# A nanobody against carbonic anhydrase, side chain by side chain

The target is carbonic anhydrase, the enzyme that interconverts carbon dioxide and bicarbonate. The nanobody's site on it spans helices, strands and loops.

Target sequence: MAEGKFATSVTCMDGRIQLPLAKWIKENYSVDYVDAITEPGVDKKVADNSDLESIKTKVGISINAHKSELIVVSGHYDCAGNPVSDEEHKSQIKKGVEVISSWNTGAKVIGVWVDDTWNVNVL

Starting nanobody: EVQLVESGGGLVQAGGSLRLSCAASGFVSGLFITDWYRQAPGKQRVVVASIFKSGRTSYSNSVKGRFTISRDNAKNTVYLQMNSLKPEDTAVYYCAATKQLASGGNVEYWGQGTQVTVSS

Computed backbone of the complex, before any changes:
């Protein structure tokens, strides 16, 4: 059984945001580890609410095996897998929070935007 | 319907203390996950402290060791004790609470905010 406090991150696979996002989560929510669940352009994918079984399974593992109490859903500036405006990204992230909250995991679900300086902004 | 009301903000000298309250009313049954956020002038709203369903607390690094979040379930109230205040803590402070729906999913409620001003 893994020790320590975990959070769950549903994030784009883009390597530029991995460290900034994980660091932000650890620093703001006092967790030791961040489980990373990645898809290219994941904000669009969760907002569309289709074909999410793999993501949902991985979230379930983070919640049940690692006892995560927090799920962070993110999108980011300059996303090749979802090339839309910043405002459309933010709308998709908010919709993704609604979708993931409907899974009734017991965890708090928040949405964040990673901007053009790789700063994390809560939506 | 849940209503959140913050109180306890004001003007305080650097090094001083304030205690913020977030009182919940209305249909408050259910488990709340309660957070304190702050928004400084010209900045984005950021989380400062959280209390989870388990009772576990978390803090941003900027306030860790100085701020304490606590919950009084009998009064449906969450507190933020703020010690060793700095001018950088000047912001509007918001509480937010999450109610789990019987049908599944969550609803988030926000207070109107309370101003905290820390003078040097």
């Amino acid at each position: 059984m893994a020790e320590g406090k975990f959070a769950t991150s549903v994030t784009c696979m883009d390597g530029r945001i991995q460290l900034p996002l994980a660091k932000w989560i650890k620093e703001n929510y006092s967790v030791d580890y961040v489980d990373a669940i990645t898809e290219p352009g994941v904000d669009k994918k969760v907002a569309d609410n289709s074909d999410l079984e793999s993501i949902k399974t991985k979230v379930g593992i983070s919640i049940n095996a690692h006892k995560s109490e927090l799920i962070v859903v993110s999108g980011h500036y300059d996303c090749a897998g979802n090339p839309v405006s910043d405002e459309e990204h933010k709308s998709q992230i908010k919709k993704g929070v609604e979708v993931i909250s409907s899974w009734n995991t017991g965890a708090k679900v928040i949405g964040v935007w990673v901007d053009d300086t790789w700063n994390v902004n809560v939506l | 319907e849940v209503q959140l009301v913050e109180s306890g903000g004001g003007l305080v000298q650097a090094g001083g203390s304030l205690r913020l309250s977030c009182a919940a009313s209305g249909f408050v049954s259910g488990l709340f996950i309660t957070d304190w956020y702050r928004q400084a002038p010209g900045k984005q709203r950021v989380v400062v402290a959280s209390i989870f369903k388990s009772g576990r607390t978390s803090y941003s690094n900027s306030v860790k060791g100085r701020f304490t979040i606590s919950r009084d379930n009998a009064k449906n109230t969450v507190y933020l004790q703020m010690n060793s205040l700095k001018p950088e803590d000047t912001a509007v402070y918001y509480c937010a609470a999450t109610k789990q729906l019987a049908s599944g999913g969550n609803v988030e409620y926000w207070g109107q905010g309370t101003q905290v001003t820390v003078s040097s």

Numbered sequentially, as both chains are here, the target presents Lys5, Tyr29, Ser30, Glu69 and the stretch from Ser101 to Lys108. Every structure and binding verdict below is predicted, not measured. Each variant is compared with the parent sequence, the best design so far, and its replacements carry forward only if it does better.

## CDR2 and the CDR3 glycines

We need a binder at least as good as the parent sequence. Does R56K/G104T clear that bar?

Prediction: No, it falls far short. In the parent, binder Arg56 forms a salt bridge with target Glu69 and lies against Lys5 despite their like charges, while binder Gly104 grazes target Asn104. The variant cannot be placed reliably. Lysine keeps the charge but may lack arginine's reach, though either replacement could be responsible.

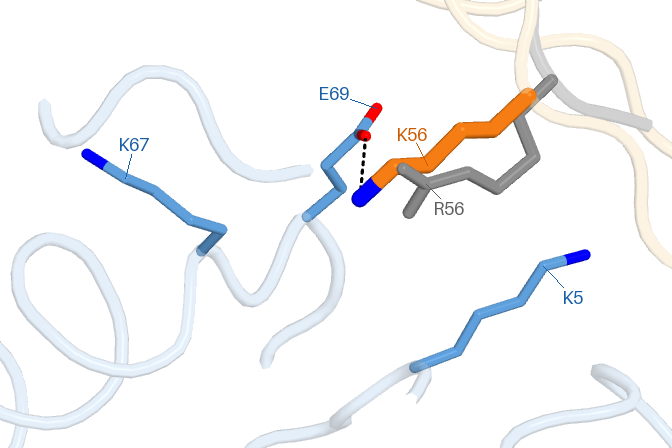
R56K, with the old side chain gray, the new one orange, and target Lys5, Lys67 and Glu69 blue. Each close-up shows one of several predicted models, with close polar atoms joined by dashes; the description keeps to bonds found in a majority of the models.

How does R56Y/G105T fare against the parent sequence?

Prediction: Far worse, with no dependable binding arrangement. Tyrosine cannot reproduce Arg56's salt bridge, and threonine adds bulk where binder Gly105 skims target Ser101, Ser102 and Asn104. Both could matter.

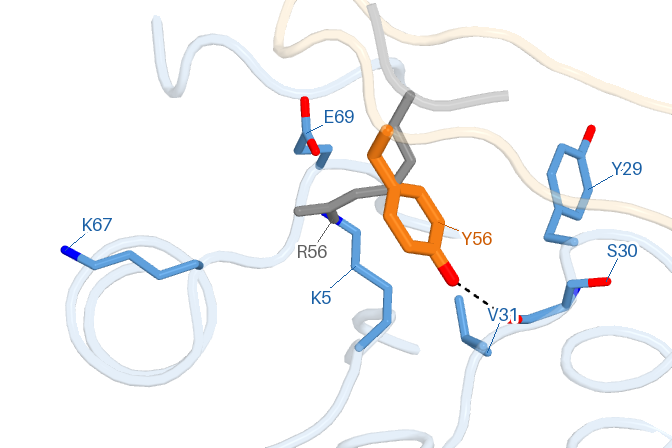
R56Y beside target Lys5, Tyr29, Ser30 and Glu69.

## The face formed by CDR1 and CDR2

Does T34V/S58A bring stronger binding than the parent sequence?

Prediction: No, binding weakens sharply. Binder Thr34 has no steady target contact, while Ser58 rests on target Tyr29. Each loses a hydroxyl and the pose becomes uncertain, for reasons these contacts do not reveal.

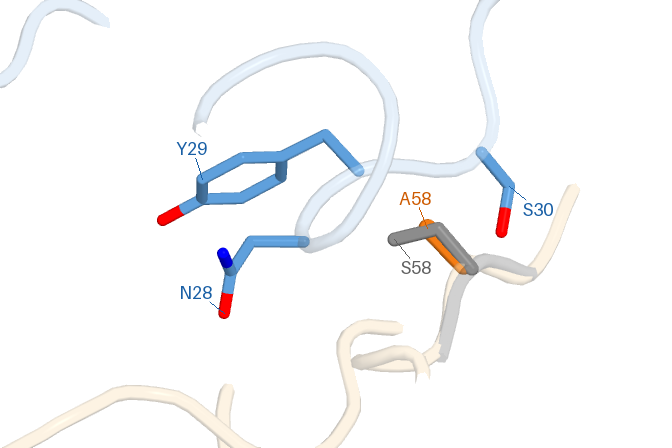
S58A, overlaid on the parent's pose, with target Asn28, Tyr29 and Ser30.

Does D35Q weaken or strengthen the nanobody's grip?

Prediction: It weakens it greatly. Asp35 in CDR1 pairs with target Lys108. Glutamine can form hydrogen bonds but is neutral, and no convincing complex emerges, suggesting that this salt bridge helps anchor the binder.

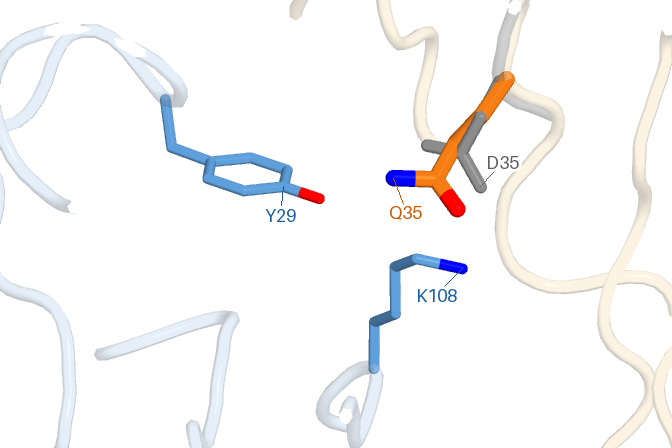
D35Q, overlaid on the parent's pose, with target Tyr29 and Lys108.

Is S50W at least as good as the parent sequence?

Prediction: No, it misses by a wide margin. Ser50 in CDR2 only brushes target Tyr29. With tryptophan the nanobody finds no clear position, perhaps because the large ring has too little room.

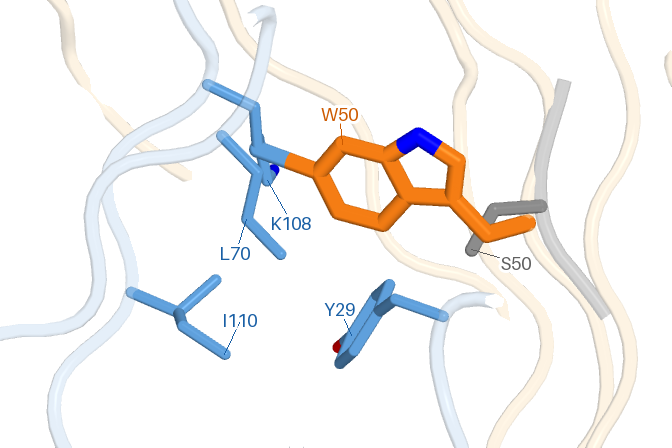
S50W among target Tyr29, Leu70, Lys108 and Ile110.

How does F52K compare with the parent sequence?

Prediction: It fares much worse. Phe52 in CDR2 lies against target Glu69. Lysine might seem a natural partner for that acid, yet no reliable pose results, so the ring's flat surface probably matters more than an added charge.

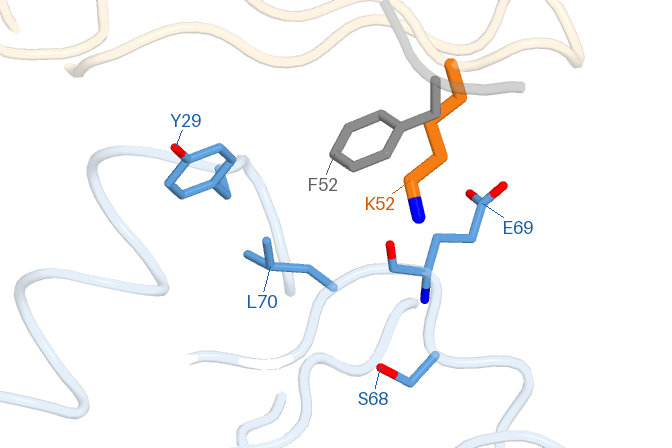
F52K, overlaid on the parent's pose, with target Tyr29, Glu69 and Leu70.

Does S58K/Y59H produce stronger binding?

Prediction: No, binding is far weaker and its geometry unresolved. In the parent, binder Ser58 meets target Tyr29, and binder Tyr59 hydrogen-bonds through its backbone to target Ser30. Histidine could keep a backbone bond, making the long lysine the likelier culprit, though neither is tested alone.

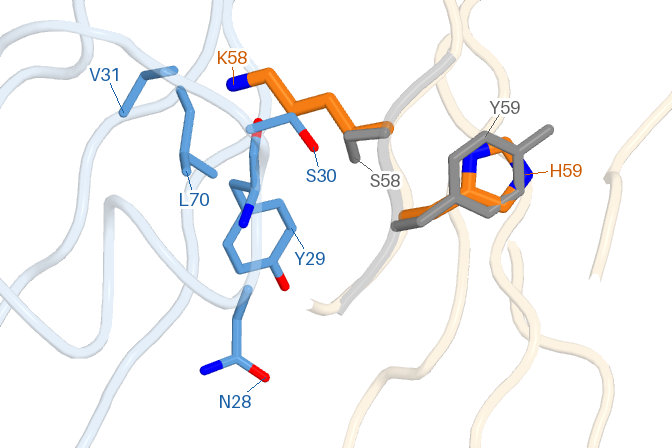
S58K/Y59H, overlaid on the parent's pose, with target Asn28, Tyr29 and Ser30.

Does D35K/K53H loosen or tighten the grip?

Prediction: It loosens it severely, leaving no credible pose. Binder Asp35's attraction to target Lys108 would turn into repulsion. That could explain the result, although binder Lys53, which grazes target Gly106, changes too.

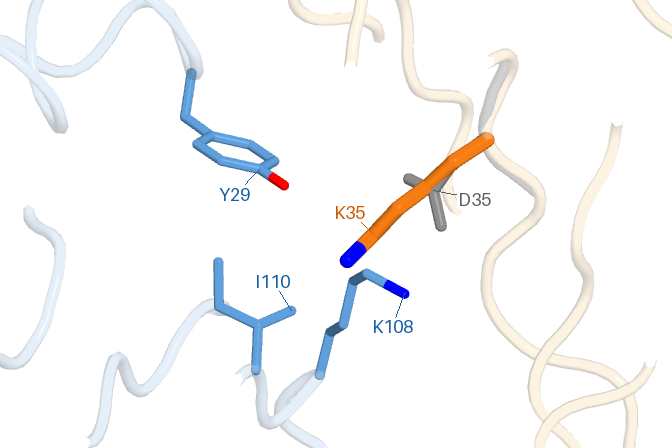
D35K, overlaid on the parent's pose, with target Tyr29, Lys108 and Ile110.

Does F32L meet the standard of the parent sequence?

Prediction: Yes, and surpasses it. Neither phenylalanine nor leucine at this CDR1 position touches the target steadily, so direct contacts do not explain the gain. The smaller side chain may help the loop settle. F32L joins the parent sequence.

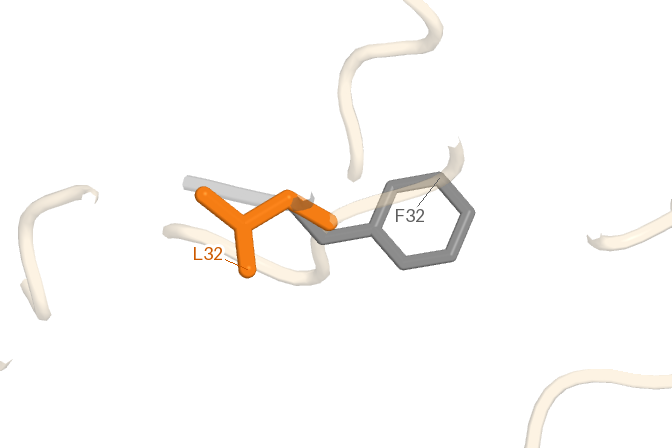
F32L, with no target residue close enough to be drawn.

How does F52P/Y59I fare against this new parent?

Prediction: Far worse. Binder Pro52 still meets target Glu69, but the pose shifts, and Ile59 only brushes target Ser30 where Tyr59 made a backbone hydrogen bond. Binder Gln44 and Ser50 lose their packing on target Asn121 and Tyr29, respectively. Binder Leu32 gains contact with target Gly106, binder Ile33 and Tyr37 engage target Lys108, and binder Arg56 moves away from target Lys5's charge, but these do not compensate. Proline may distort CDR2.

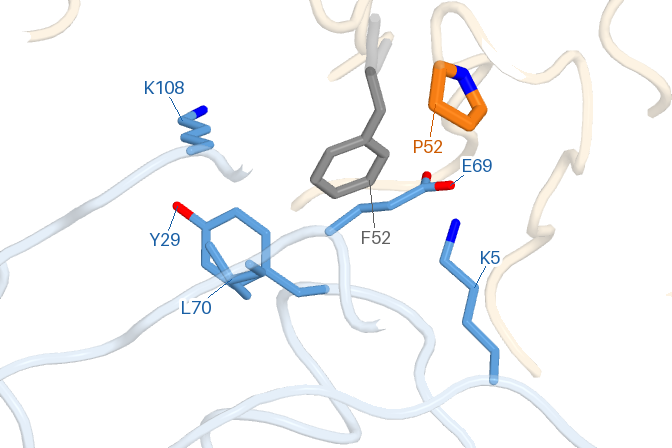
F52P with target Tyr29, Glu69, Leu70 and Lys108.

Does D35P give stronger binding than the parent sequence?

Prediction: No, binding drops steeply and no trustworthy pose remains. Proline removes the charge that pairs with target Lys108 and may also strain the binder's backbone.

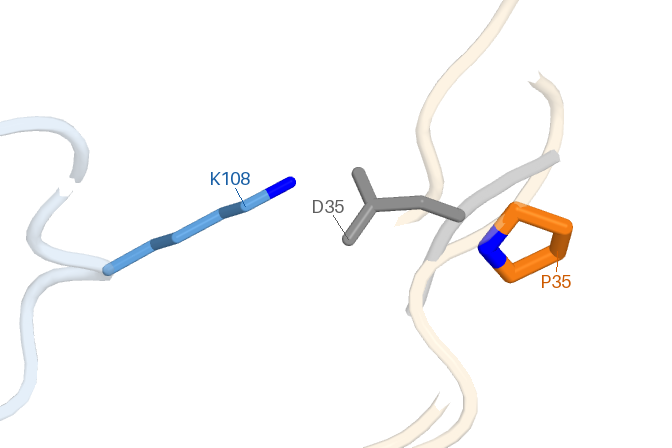
D35P beside target Lys108.

## CDR3 with CDR2

Does F52H/G104Y weaken or strengthen the hold?

Prediction: It weakens it greatly, and the binder's placement is uncertain. Histidine offers target Glu69 a smaller, more polar ring than Phe52. Tyrosine adds bulk where binder Gly104 skims target Ser101, Ser102 and Asn104. Their effects cannot be separated.

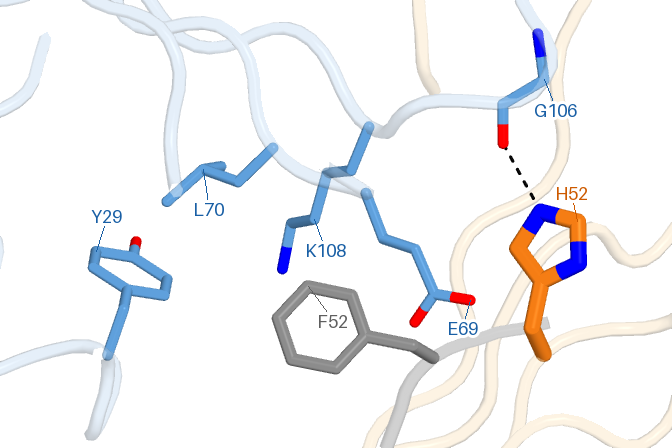
F52H with target Tyr29, Glu69, Leu70 and Lys108.

Does S58A/N106Q clear the bar set by the parent sequence?

Prediction: Yes, and exceeds it. Binder Ala58 keeps serine's contact with target Tyr29 but not with Ser30. In CDR3, Asn106 hardly reaches target Ser101, whereas the longer Gln106 packs against it and forms a hydrogen bond. That extra reach plausibly helps, though neither replacement is isolated. S58A, unfavorable alongside T34V, is evidently tolerable here. Both replacements carry forward.

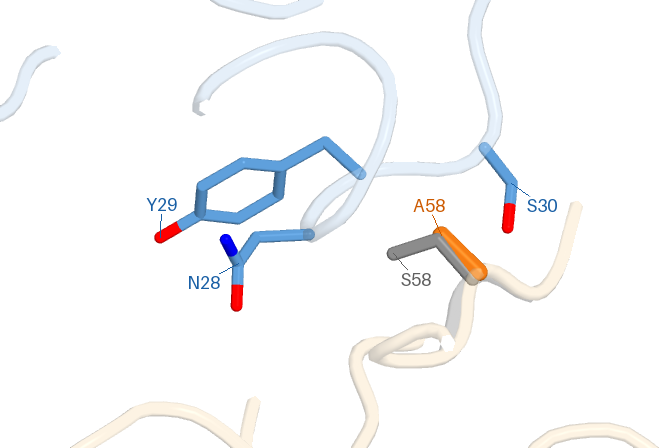
S58A beside target Asn28, Tyr29 and Ser30.

How does G104I/G105F fare against the updated parent?

Prediction: It fares worse. Both binder glycines lightly touch target Asn104, and Gly105 also skims Ser101 and Ser102. Afterward, binder Ile104 grazes target Glu98 and Ser102, binder Phe105 has no steady partner, and binder Gln106 loses its hydrogen bond to target Ser101. The loop may need glycine's flexibility.

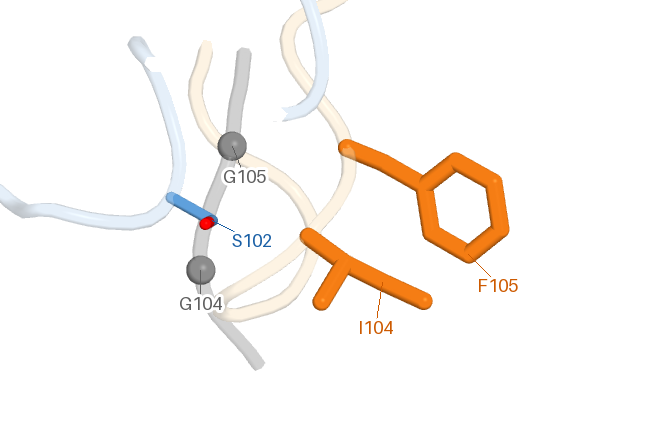
G104I/G105F near target Ser102, with the parent overlaid on the new pose.

## Around target Lys108 and Glu69

Does D35P bring stronger binding in the current parent sequence?

Prediction: No, binding again weakens drastically, with no settled pose. The replacements at binder positions 58 and 106 apparently cannot make up for losing Asp35's salt bridge to target Lys108.

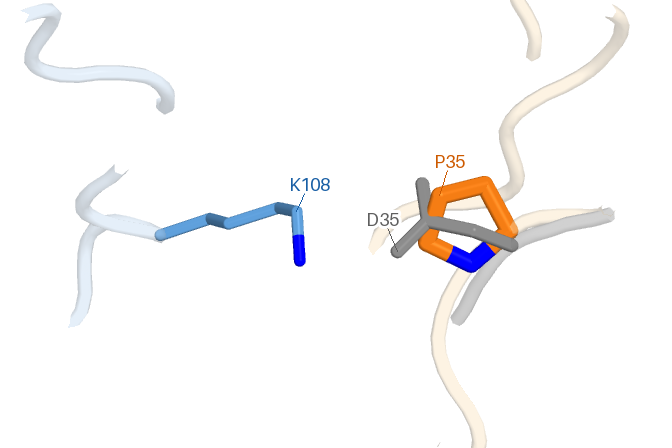
D35P, overlaid on the parent's pose, with target Lys108.

Does R56Q/A58L loosen or tighten the grip?

Prediction: It loosens it greatly. In the parent, binder Arg56 pairs with target Glu69, leans on Lys5 and hydrogen-bonds to the backbone of Ser30, while binder Ala58 rests on target Tyr29. The variant has no reliable fit. Glutamine's missing charge, crowding by leucine, or both could explain this.

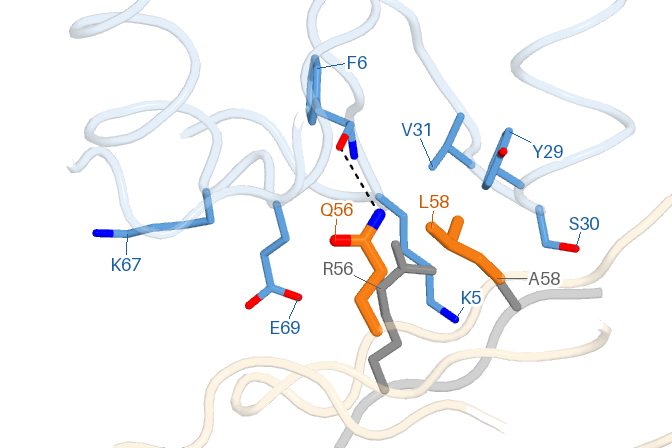
R56Q/A58L with target Lys5, Tyr29, Ser30 and Glu69.

Is F52Y at least a match for the parent sequence?

Prediction: No, it falls far below it. The ring still lies against target Glu69, but the pose shifts. Binder Asn61 loses its backbone hydrogen bond with target Glu27, and binder Gln106 its bond to target Ser101. Accommodating one extra hydroxyl seems to disturb distant contacts.

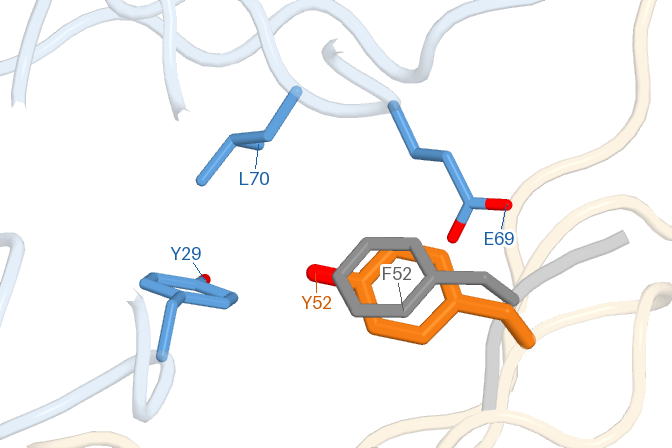
F52Y beside target Tyr29, Glu69 and Leu70.

How does I33A/S54N fare against the parent sequence?

Prediction: It fares better. Binder Ile33 has no steady contact in this parent, whereas Ala33 grazes target Lys108. Binder Asn54 keeps serine's hydrogen bond to target Glu69. Elsewhere, binder Leu32 settles against target Gly106, and binder Arg56 gains packing on target Glu69 and a hydrogen bond to Tyr29's backbone, although binder Gln106 loses its bond to target Ser101. The benefit may therefore be indirect, and cannot be assigned to either replacement. Both are kept.

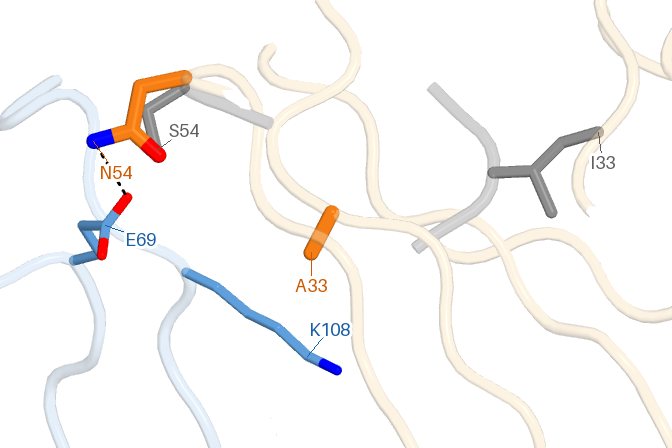
I33A/S54N with target Glu69 and Lys108.

## The whole interface

The best design carries F32L/I33A/S54N/S58A/N106Q. Its interface is modelled with confidence, and it is predicted to be far better than the start.

Final sequence: EVQLVESGGGLVQAGGSLRLSCAASGFVSGLLATDWYRQAPGKQRVVVASIFKNGRTAYSNSVKGRFTISRDNAKNTVYLQMNSLKPEDTAVYYCAATKQLASGGQVEYWGQGTQVTVSS

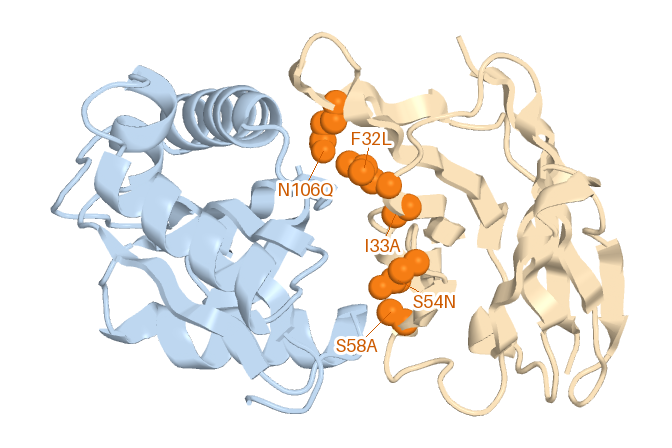
The final complex, with the target pale blue, the binder pale orange and the side chains that differ from the start as orange spheres.

What does this target want from a binder? The predictions favor complementary charges: binder Asp35 for target Lys108, and binder Arg56 for target Glu69. Glu69 is also served by phenylalanine at binder position 52 and a hydrogen-bond donor such as asparagine at 54. Near target Tyr29 they favor small side chains at binder positions 50 and 58, with packing from binder Val47 and backbone hydrogen bonds from Tyr59 and Asn61.

In CDR1, leucine is preferred to phenylalanine at 32, and alanine is accepted at 33. In CDR3, the favored design keeps glycines at 104 and 105, with Thr98, Gln100 and Gln106 reaching the target between Ser101 and Val109.

The predictions argue against removing the charge at binder position 35, replacing Phe52 even with tyrosine, or putting tryptophan at 50. Replacing Arg56 and adding bulk at 58, 104 or 105 also look unfavorable, though that evidence comes only from paired replacements.